# Fitting a minibinder to an ArsR-type domain

How can a small protein cover a patch of oily side chains without upsetting the charged and polar groups around it? That is the problem posed by this target, a bacterial HTH arsR-type domain-containing protein. Its helices present phenylalanine, leucine, isoleucine and methionine alongside histidines and acidic residues. Burying nonpolar surface is generally favorable, while taking water away from a polar group carries a cost.

Target sequence: MEEIKYEEEITDLADLFKIFGDSTRLKILYVLMKKEKNVTEITDDLNMTQSAVSHSLRILKTNKLVSARREGKAVYYSLADDHVKTIIAMGKEHIEED

The starting binder has 79 residues and meets the target through its first and third helices: SEQERAERLLKEAVGLAFDAMGALNDPGITEGERRRAVAKLERAIELLEEVMRSLPPDNHTHGTARKLWKIAVVAKALQ

The two are predicted to dock like this:
């Protein structure tokens, strides 16, 4: 029982590690720093295909790095919580200093 | 203050973790580069543990450190 929960948590955290090493997923996290955006806005900001952005958002949402909110027929994505925002902001600042 | 010190440690740990994870995600990484990246993760983990020791569990900086600590520990273990 406890070993099963531990194994599942390690698998989830391994996915998070790969996300931070993936430039596309990091770019999506960066554009969500200021405000929530729908898929069209993200694809326009990053000049990427809707398929690639949607795929990445699904992974980010599954790993609880982004949240989704429905407003009418539109779905808006945002960073999941203030901890995620803080980590991404500090990481972006560090990269830009170099 | 203890809060200001913890924030500086967290910022340093984030930088180390991002550098390490970026390097480890490079398929052309050499063994020397891998060892240096792992050392950065180990240092980040030490700093994050110090943040968590210095601030109560419901403090925002503590919670941020805890989230990054979990990521860094798993990243190191995968090496």
């Amino acid at each position: 029982m406890e070993e099963i929960k531990y194994e599942e948590e390690i698998t989830d955290l391994a996915d998070l590690f790969k996300i931070f090493g993936d430039s596309t997923r990091l770019k999506i996290l960066y554009v969500l720093m200021k405000k929530e955006k729908n898929v069209t806005e993200i694809t326009d900001d990053l000049n990427m295909t809707q398929s690639a952005v949607s795929h990445s958002l699904r992974i980010l949402k599954t790993n609880k790095l982004v949240s989704a909110r429905r407003e009418g027929k539109a779905v808006y994505y945002s960073l999941a919580d203030d901890h995620v925002k803080t980590i991404i902001a500090m990481g972006k600042e560090h990269i830009e200093e170099d | 203050s203890e809060q200001e010190r913890a924030e500086r440690l967290l910022k340093e740990a984030v930088g180390l973790a991002f550098d390490a994870m970026g390097a480890l995600n490079d398929p052309g990484i050499t063994e020397g580069e891998r060892r240096r990246a792992v050392a950065k993760l180990e240092r980040a983990i030490e700093l994050l543990e110090e943040v968590m020791r210095s601030l109560p569990p419901d403090n925002h900086t503590h919670g941020t450190a805890r989230k990054l600590w979990k990521i860094a520990v798993v990243a190191k273990a995968l090496q």

All structures and binding changes here are a computer model's predictions, not measurements. Each trial makes one or two substitutions in the binder and is compared with the parent sequence, meaning the best design so far.

## 1. Leu78 to Met

Leu78, late in helix 3, rests against the target's Ala14. What happens with the longer, more flexible methionine?

Result: Computed binding stays about level, and the parent sequence stands. Met78 reaches the target's Phe17 as well as Ala14, but the extra contact brings no clear benefit.

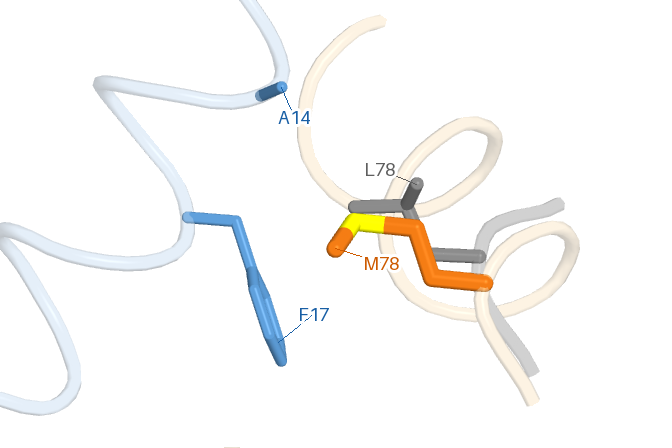
Leu78 to Met beside Ala14 and Phe17, with the old side chain gray, the new one orange and target residues blue. Only one of the repeated predictions is pictured each time, with dashes for its possible hydrogen bonds; the description keeps to bonds found in a majority of the models.

## 2. Gly15 to Val and Thr64 to His

In helix 1, the backbone of Gly15 hydrogen-bonds to the target's His94. In helix 3, Thr64 hydrogen-bonds to the target's His83 and touches Thr86 and Ile87. How do larger residues fare at both positions?

Result: Computed binding goes down sharply, and the pair is dropped. The model cannot place this binder reliably. Crowding is plausible, but neither substitution can be singled out.

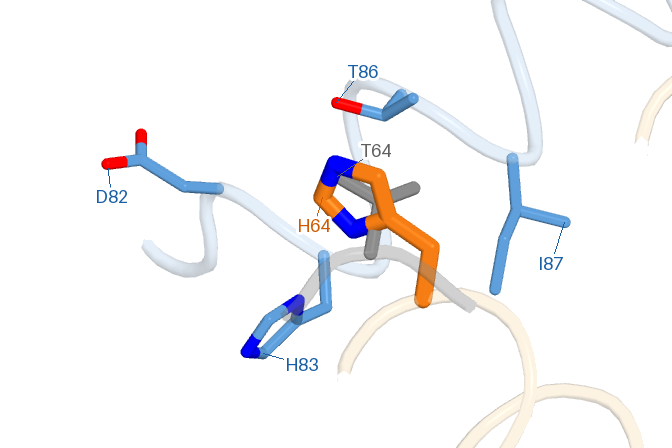
Thr64 to His, with target residues Asp82, His83, Thr86 and Ile87.

## 3. Asn25 to Gln

Asn25, in helix 1, lies against the target's Gly21 and hydrogen-bonds to its backbone. Does it matter if the amide sits one carbon farther out?

Result: Computed binding hardly moves, so Asn25 stays. Gln25 keeps the contact but loses the hydrogen bond, which suggests that bond contributes little.

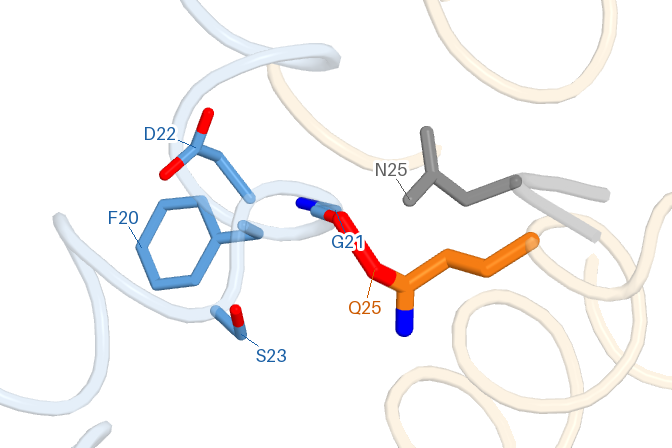
Asn25 to Gln near target residues Phe20 through Ser23.

## 4. Leu68 to Phe

Leu68, in helix 3, only grazes the target's Ile87. What does an aromatic ring do here?

Result: Computed binding goes down, and leucine is kept. The predicted arrangement becomes uncertain, so contacts cannot explain the loss, though the ring may lack room.

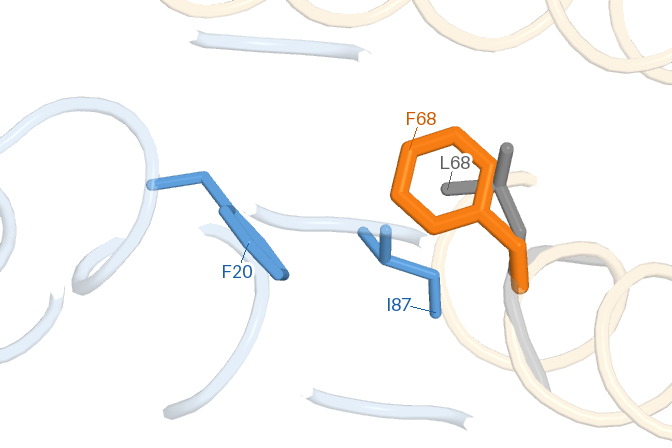
Leu68 to Phe, with the target's Phe20 and Ile87.

## 5. Leu24 to Met

Leu24, in helix 1, leans on the target's Phe17. Does that ring distinguish leucine from methionine?

Result: There is no real change in computed binding, and the parent sequence remains. Met24 touches the same ring, so either nonpolar side chain seems adequate.

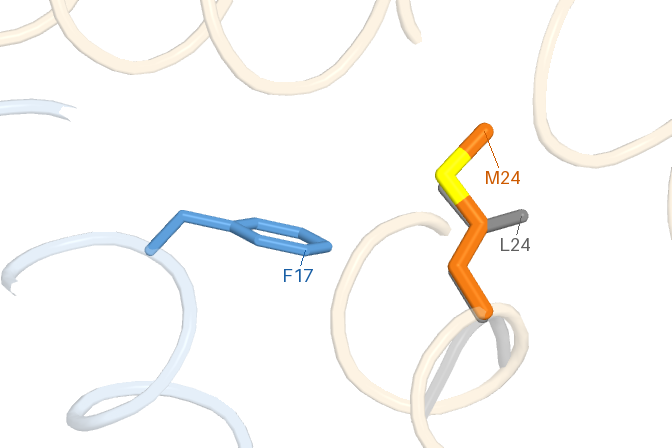
Leu24 to Met beside the target's Phe17.

## 6. Thr64 to Val

Thr64 hydrogen-bonds to the target's His83 and contacts Thr86 and Ile87. What follows when valine keeps the shape but replaces the hydroxyl with a methyl?

Result: Computed binding holds steady, and Thr64 is retained. Val64 touches all three residues without the hydrogen bonds, while the binder's His60 gains one to the target's Thr86. That gain may compensate, or shape may matter more than the hydroxyl.

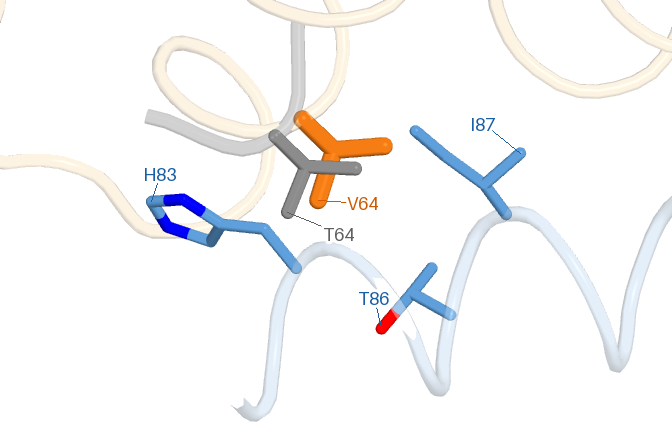
Thr64 to Val among the target's His83, Thr86 and Ile87.

## 7. Met21 to Phe

Met21, in helix 1, meets the target's Phe17 and Phe20. How does a third ring compare with the flexible chain?

Result: Computed binding goes up sharply, and Phe21 enters the parent sequence. Its partners are the same, but a broad, rigid ring probably fits them more closely. An unfavorable approach between the binder's Asp19 and the target's Asp98 also disappears.

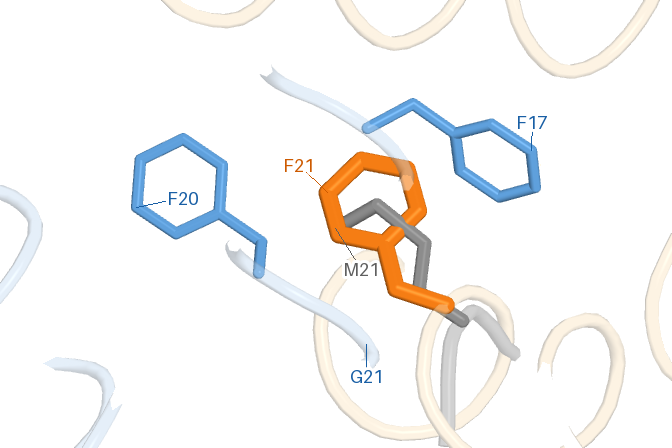
Met21 to Phe facing the target's Phe17, Phe20 and Gly21.

## 8. Phe21 to Val

Phe21 now sits against the target's Phe17 and Phe20. What if it becomes a compact, branched valine?

Result: Down goes computed binding, by a wide margin, so Phe21 stays. Val21 still touches both rings but probably covers less of them. The binder's His60 also loses a hydrogen bond to the target's His83.

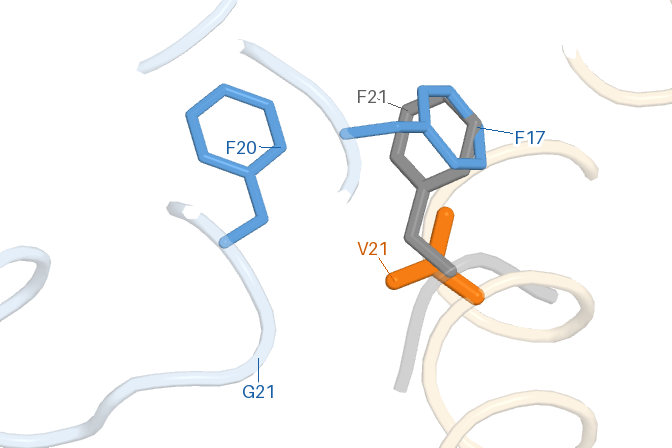
Phe21 to Val, with the target's Phe17, Phe20 and Gly21.

## 9. Lys70 to Glu

Lys70, in helix 3, lies along the target's Leu13. What does reversing its charge do?

Result: Computed binding is essentially unchanged, and lysine stays. Glu70 only brushes Leu13, suggesting that neither this contact nor the charge matters much here.

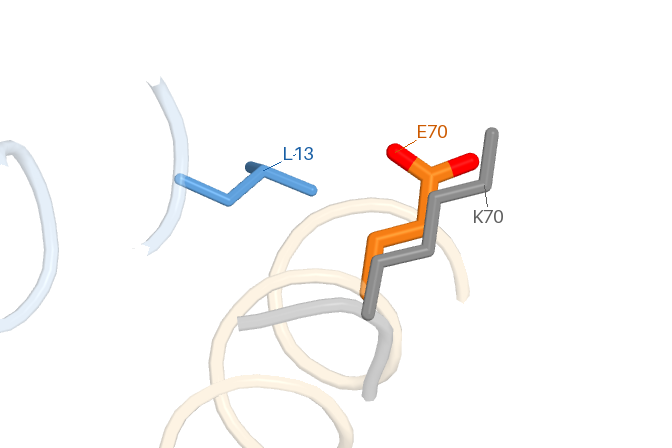
Lys70 to Glu near the target's Leu13.

## 10. His62 to Tyr and Lys67 to Phe

Both positions are in helix 3. His62 has no lasting contact with the target, while Lys67 forms a salt bridge with the target's Asp81 and touches Val84 and Ile87. How does this pair of substitutions fare?

Result: Computed binding goes up, and both join the parent sequence. Phe67 gives up the salt bridge and contacts the target's Leu16 and Ile87, while Tyr62 still has no steady partner. The binder's Asn25 gains a hydrogen bond to the backbone of the target's Phe17. Nonpolar burial at position 67 is a plausible cause, but neither substitution is tested alone.

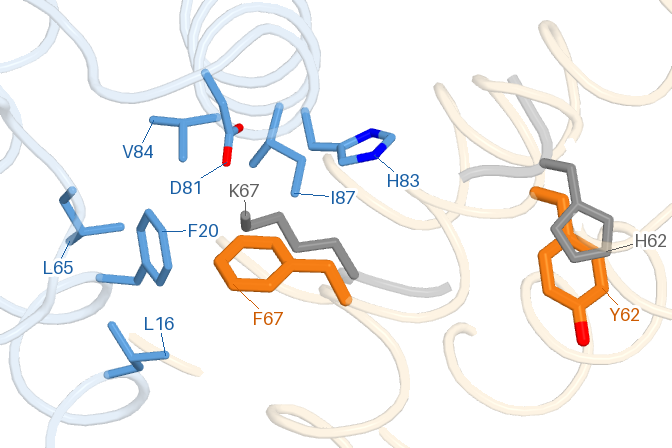
Lys67 to Phe and His62 to Tyr, with target residues including Leu16, Asp81, Val84 and Ile87.

## 11. Phe21 to Lys

Phe21 contacts the target's Phe17 and Phe20. What happens with a long chain ending in a positive charge?

Result: Computed binding goes down steeply, and the ring is kept. Lys21 touches the target's Phe17, Lys18 and Gly21 but leaves Phe20, and the binder's Phe18 loses the target's Phe20 and Ile87. A charged chain seems a poor match for this aromatic surface.

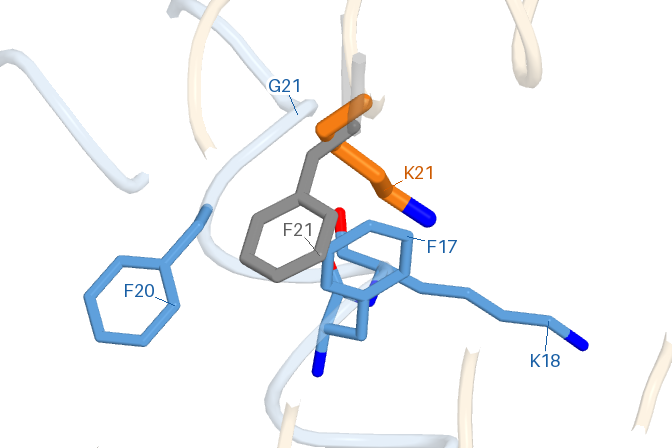
Phe21 to Lys among the target's Phe17, Lys18, Phe20 and Gly21.

## 12. Val14 to Leu and Ala75 to Met

Val14, in helix 1, touches the target's Met90, and Ala75, in helix 3, touches its Phe17. What comes of lengthening both nonpolar side chains?

Result: The pair sends computed binding far down and is discarded. No trustworthy model of the complex emerges. Either residue, or both, might overfill its space.

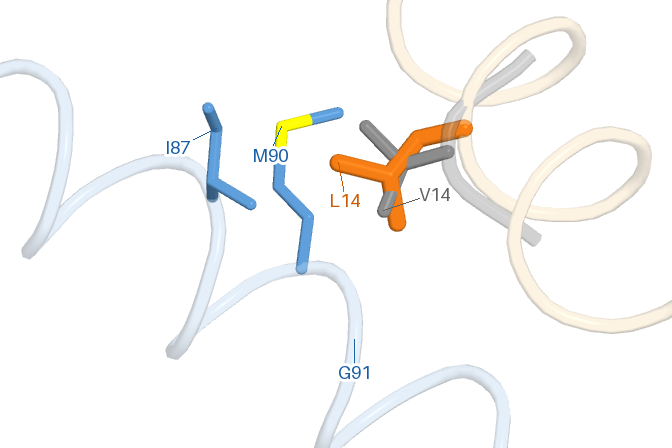
Val14 to Leu, with the target's Ile87, Met90 and Gly91.

## 13. Phe21 to Met and Thr64 to Leu

Phe21 rests on the target's Phe17 and Phe20, while Thr64 hydrogen-bonds to its His83 and touches Thr86 and Ile87. How do methionine and leucine serve together?

Result: Computed binding goes a long way down, so the parent sequence stands. Both residues keep their neighbors, though Leu64 loses the hydrogen bonds. Trial 7 suggests that giving up Phe21 is costly, and leucine's share remains unknown.

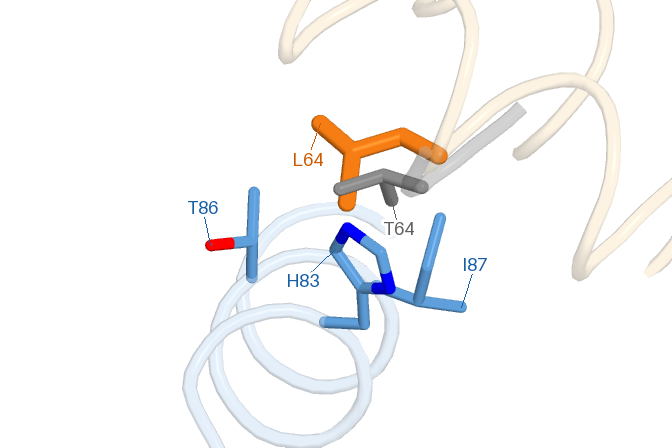
Thr64 to Leu beside the target's His83, Thr86 and Ile87.

## 14. Phe18 to Leu

Phe18, in helix 1, contacts the target's Phe20, Leu26, Ile87 and Gly91. What happens with a smaller, nonaromatic side chain?

Result: Computed binding goes up, and Leu18 is carried forward. It keeps the target's Phe20 and Leu26 and exchanges Ile87 and Gly91 for His94. The binder's Val14 now reaches the target's Ile87, although its Lys11 loses a salt bridge to the target's Glu93. Leucine may let the helices settle together more comfortably.

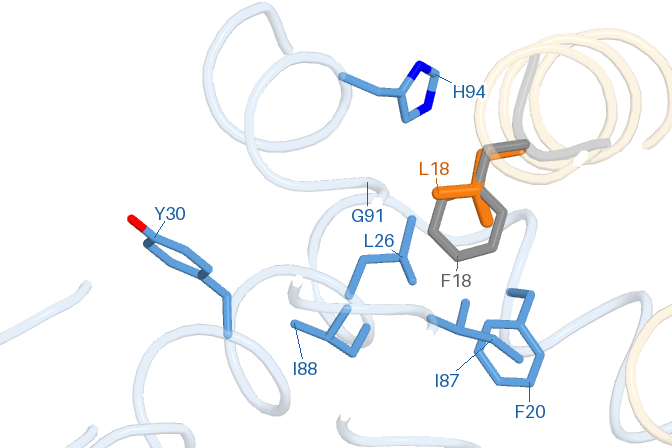
Phe18 to Leu, with target residues including Phe20, Leu26, Ile87, Gly91 and His94.

## 15. Val14 to Ile

Val14 now touches the target's Ile87 and Met90. Does one more carbon make a difference?

Result: Computed binding stays about where it was, and valine remains. Ile14 has the same partners, so the position appears to accept either branched side chain.

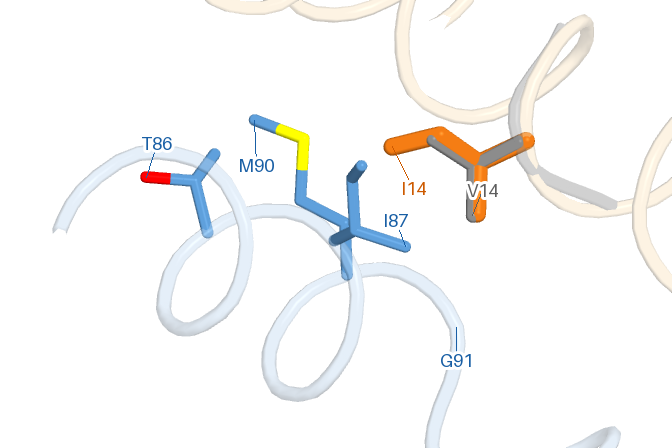
Val14 to Ile near the target's Thr86, Ile87, Met90 and Gly91.

## 16. Ile71 to Lys

Ile71, in helix 3, nestles against the target's Leu16, Phe17 and Phe20. How does lysine behave here?

Result: Computed binding goes down heavily, so Ile71 stays. Lys71 forms a salt bridge with the target's Asp12 and touches Leu13 and Leu16, but leaves both rings. The binder's Lys11 gains salt bridges too, yet these ion pairs apparently cannot repay the lost nonpolar contact.

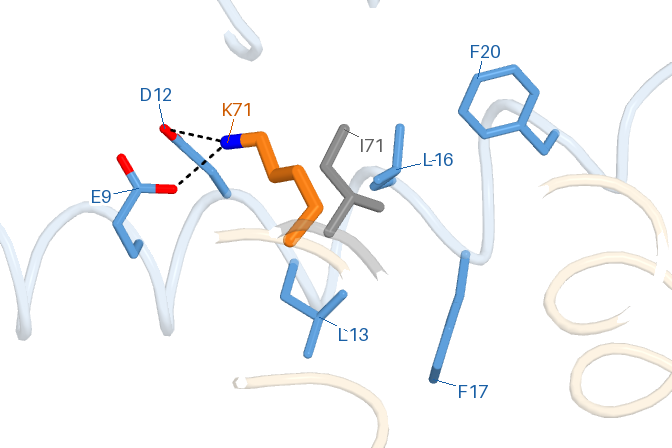
Ile71 to Lys, with target residues including Asp12, Leu13, Leu16, Phe17 and Phe20.

## 17. Lys76 to Leu

Lys76, in helix 3, makes no consistent contact with the target. What does a nonpolar replacement do?

Result: Computed binding is little affected, and the substitution is set aside. Leu76 finds no steady partner either, which probably explains the indifference.

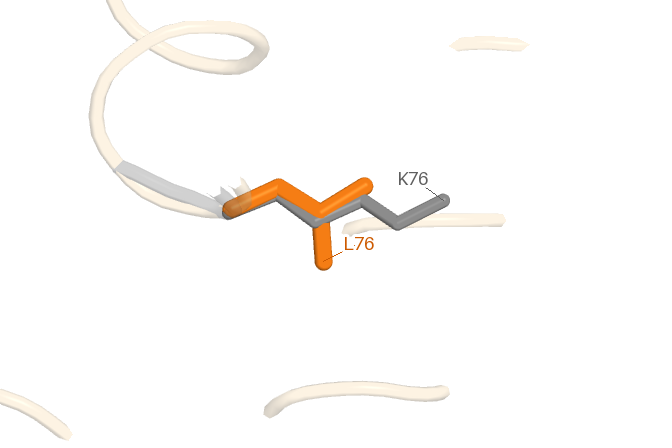
Lys76 to Leu, with no target residue near enough to be drawn.

## 18. Phe21 to Ala and Gln79 to Phe

Phe21 lies against the target's Phe17 and Phe20, while Gln79, at the binder's tail, just skims that Phe17. What if the ring moves from one position to the other?

Result: Computed binding goes down, and the pair is not kept. Ala21 still touches both target rings, and Phe79 settles against Phe17. The new ring may partly offset the missing one, but the two effects cannot be separated.

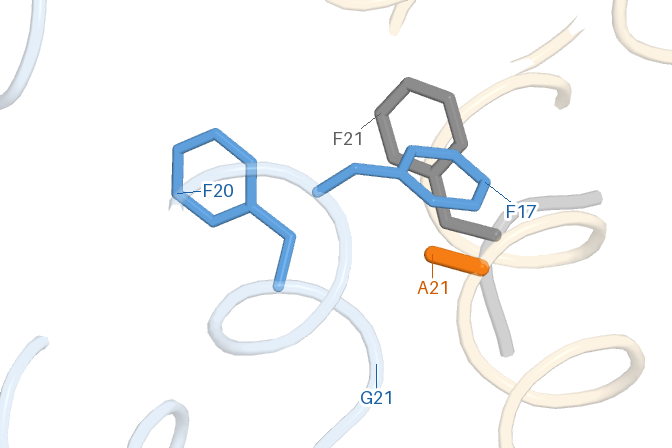
Phe21 to Ala facing the target's Phe17, Phe20 and Gly21.

## What this target asks of a binder

The best design comes from trial 14 and combines Phe18 to Leu, Met21 to Phe, His62 to Tyr and Lys67 to Phe. Its computed binding is far above the starting binder's, and its interface is predicted with confidence.

Final sequence: SEQERAERLLKEAVGLALDAFGALNDPGITEGERRRAVAKLERAIELLEEVMRSLPPDNHTYGTARFLWKIAVVAKALQ

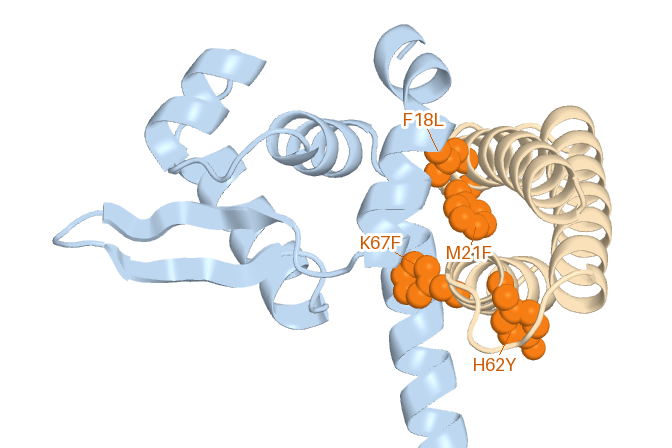
The final complex, with the target pale blue, the binder pale orange and side chains that differ from the start as orange spheres.

The predictions favor close nonpolar coverage of the target's Phe17 and Phe20, extending to Leu16, Ile87 and Met90. On the binder, they favor phenylalanine at 21, isoleucine over lysine at 71, leucine over phenylalanine at 18, and valine or isoleucine at 14. Phe67 suits its nonpolar neighbors, though its support comes only in combination with Tyr62. Position 64 accepts threonine or valine against the target's His83, Thr86 and Ile87, and positions 24, 25, 70, 76 and 78 tolerate the alternatives tried.

The predictions argue against shrinking the binder's residue 21, placing lysine at 21 or 71, and putting phenylalanine at 68. They also disfavor Val15 with His64 and Leu14 with Met75, both pairs leaving the complex uncertain. Across these designs, computed binding seems to depend more on nonpolar side chains of the right size than on added salt bridges.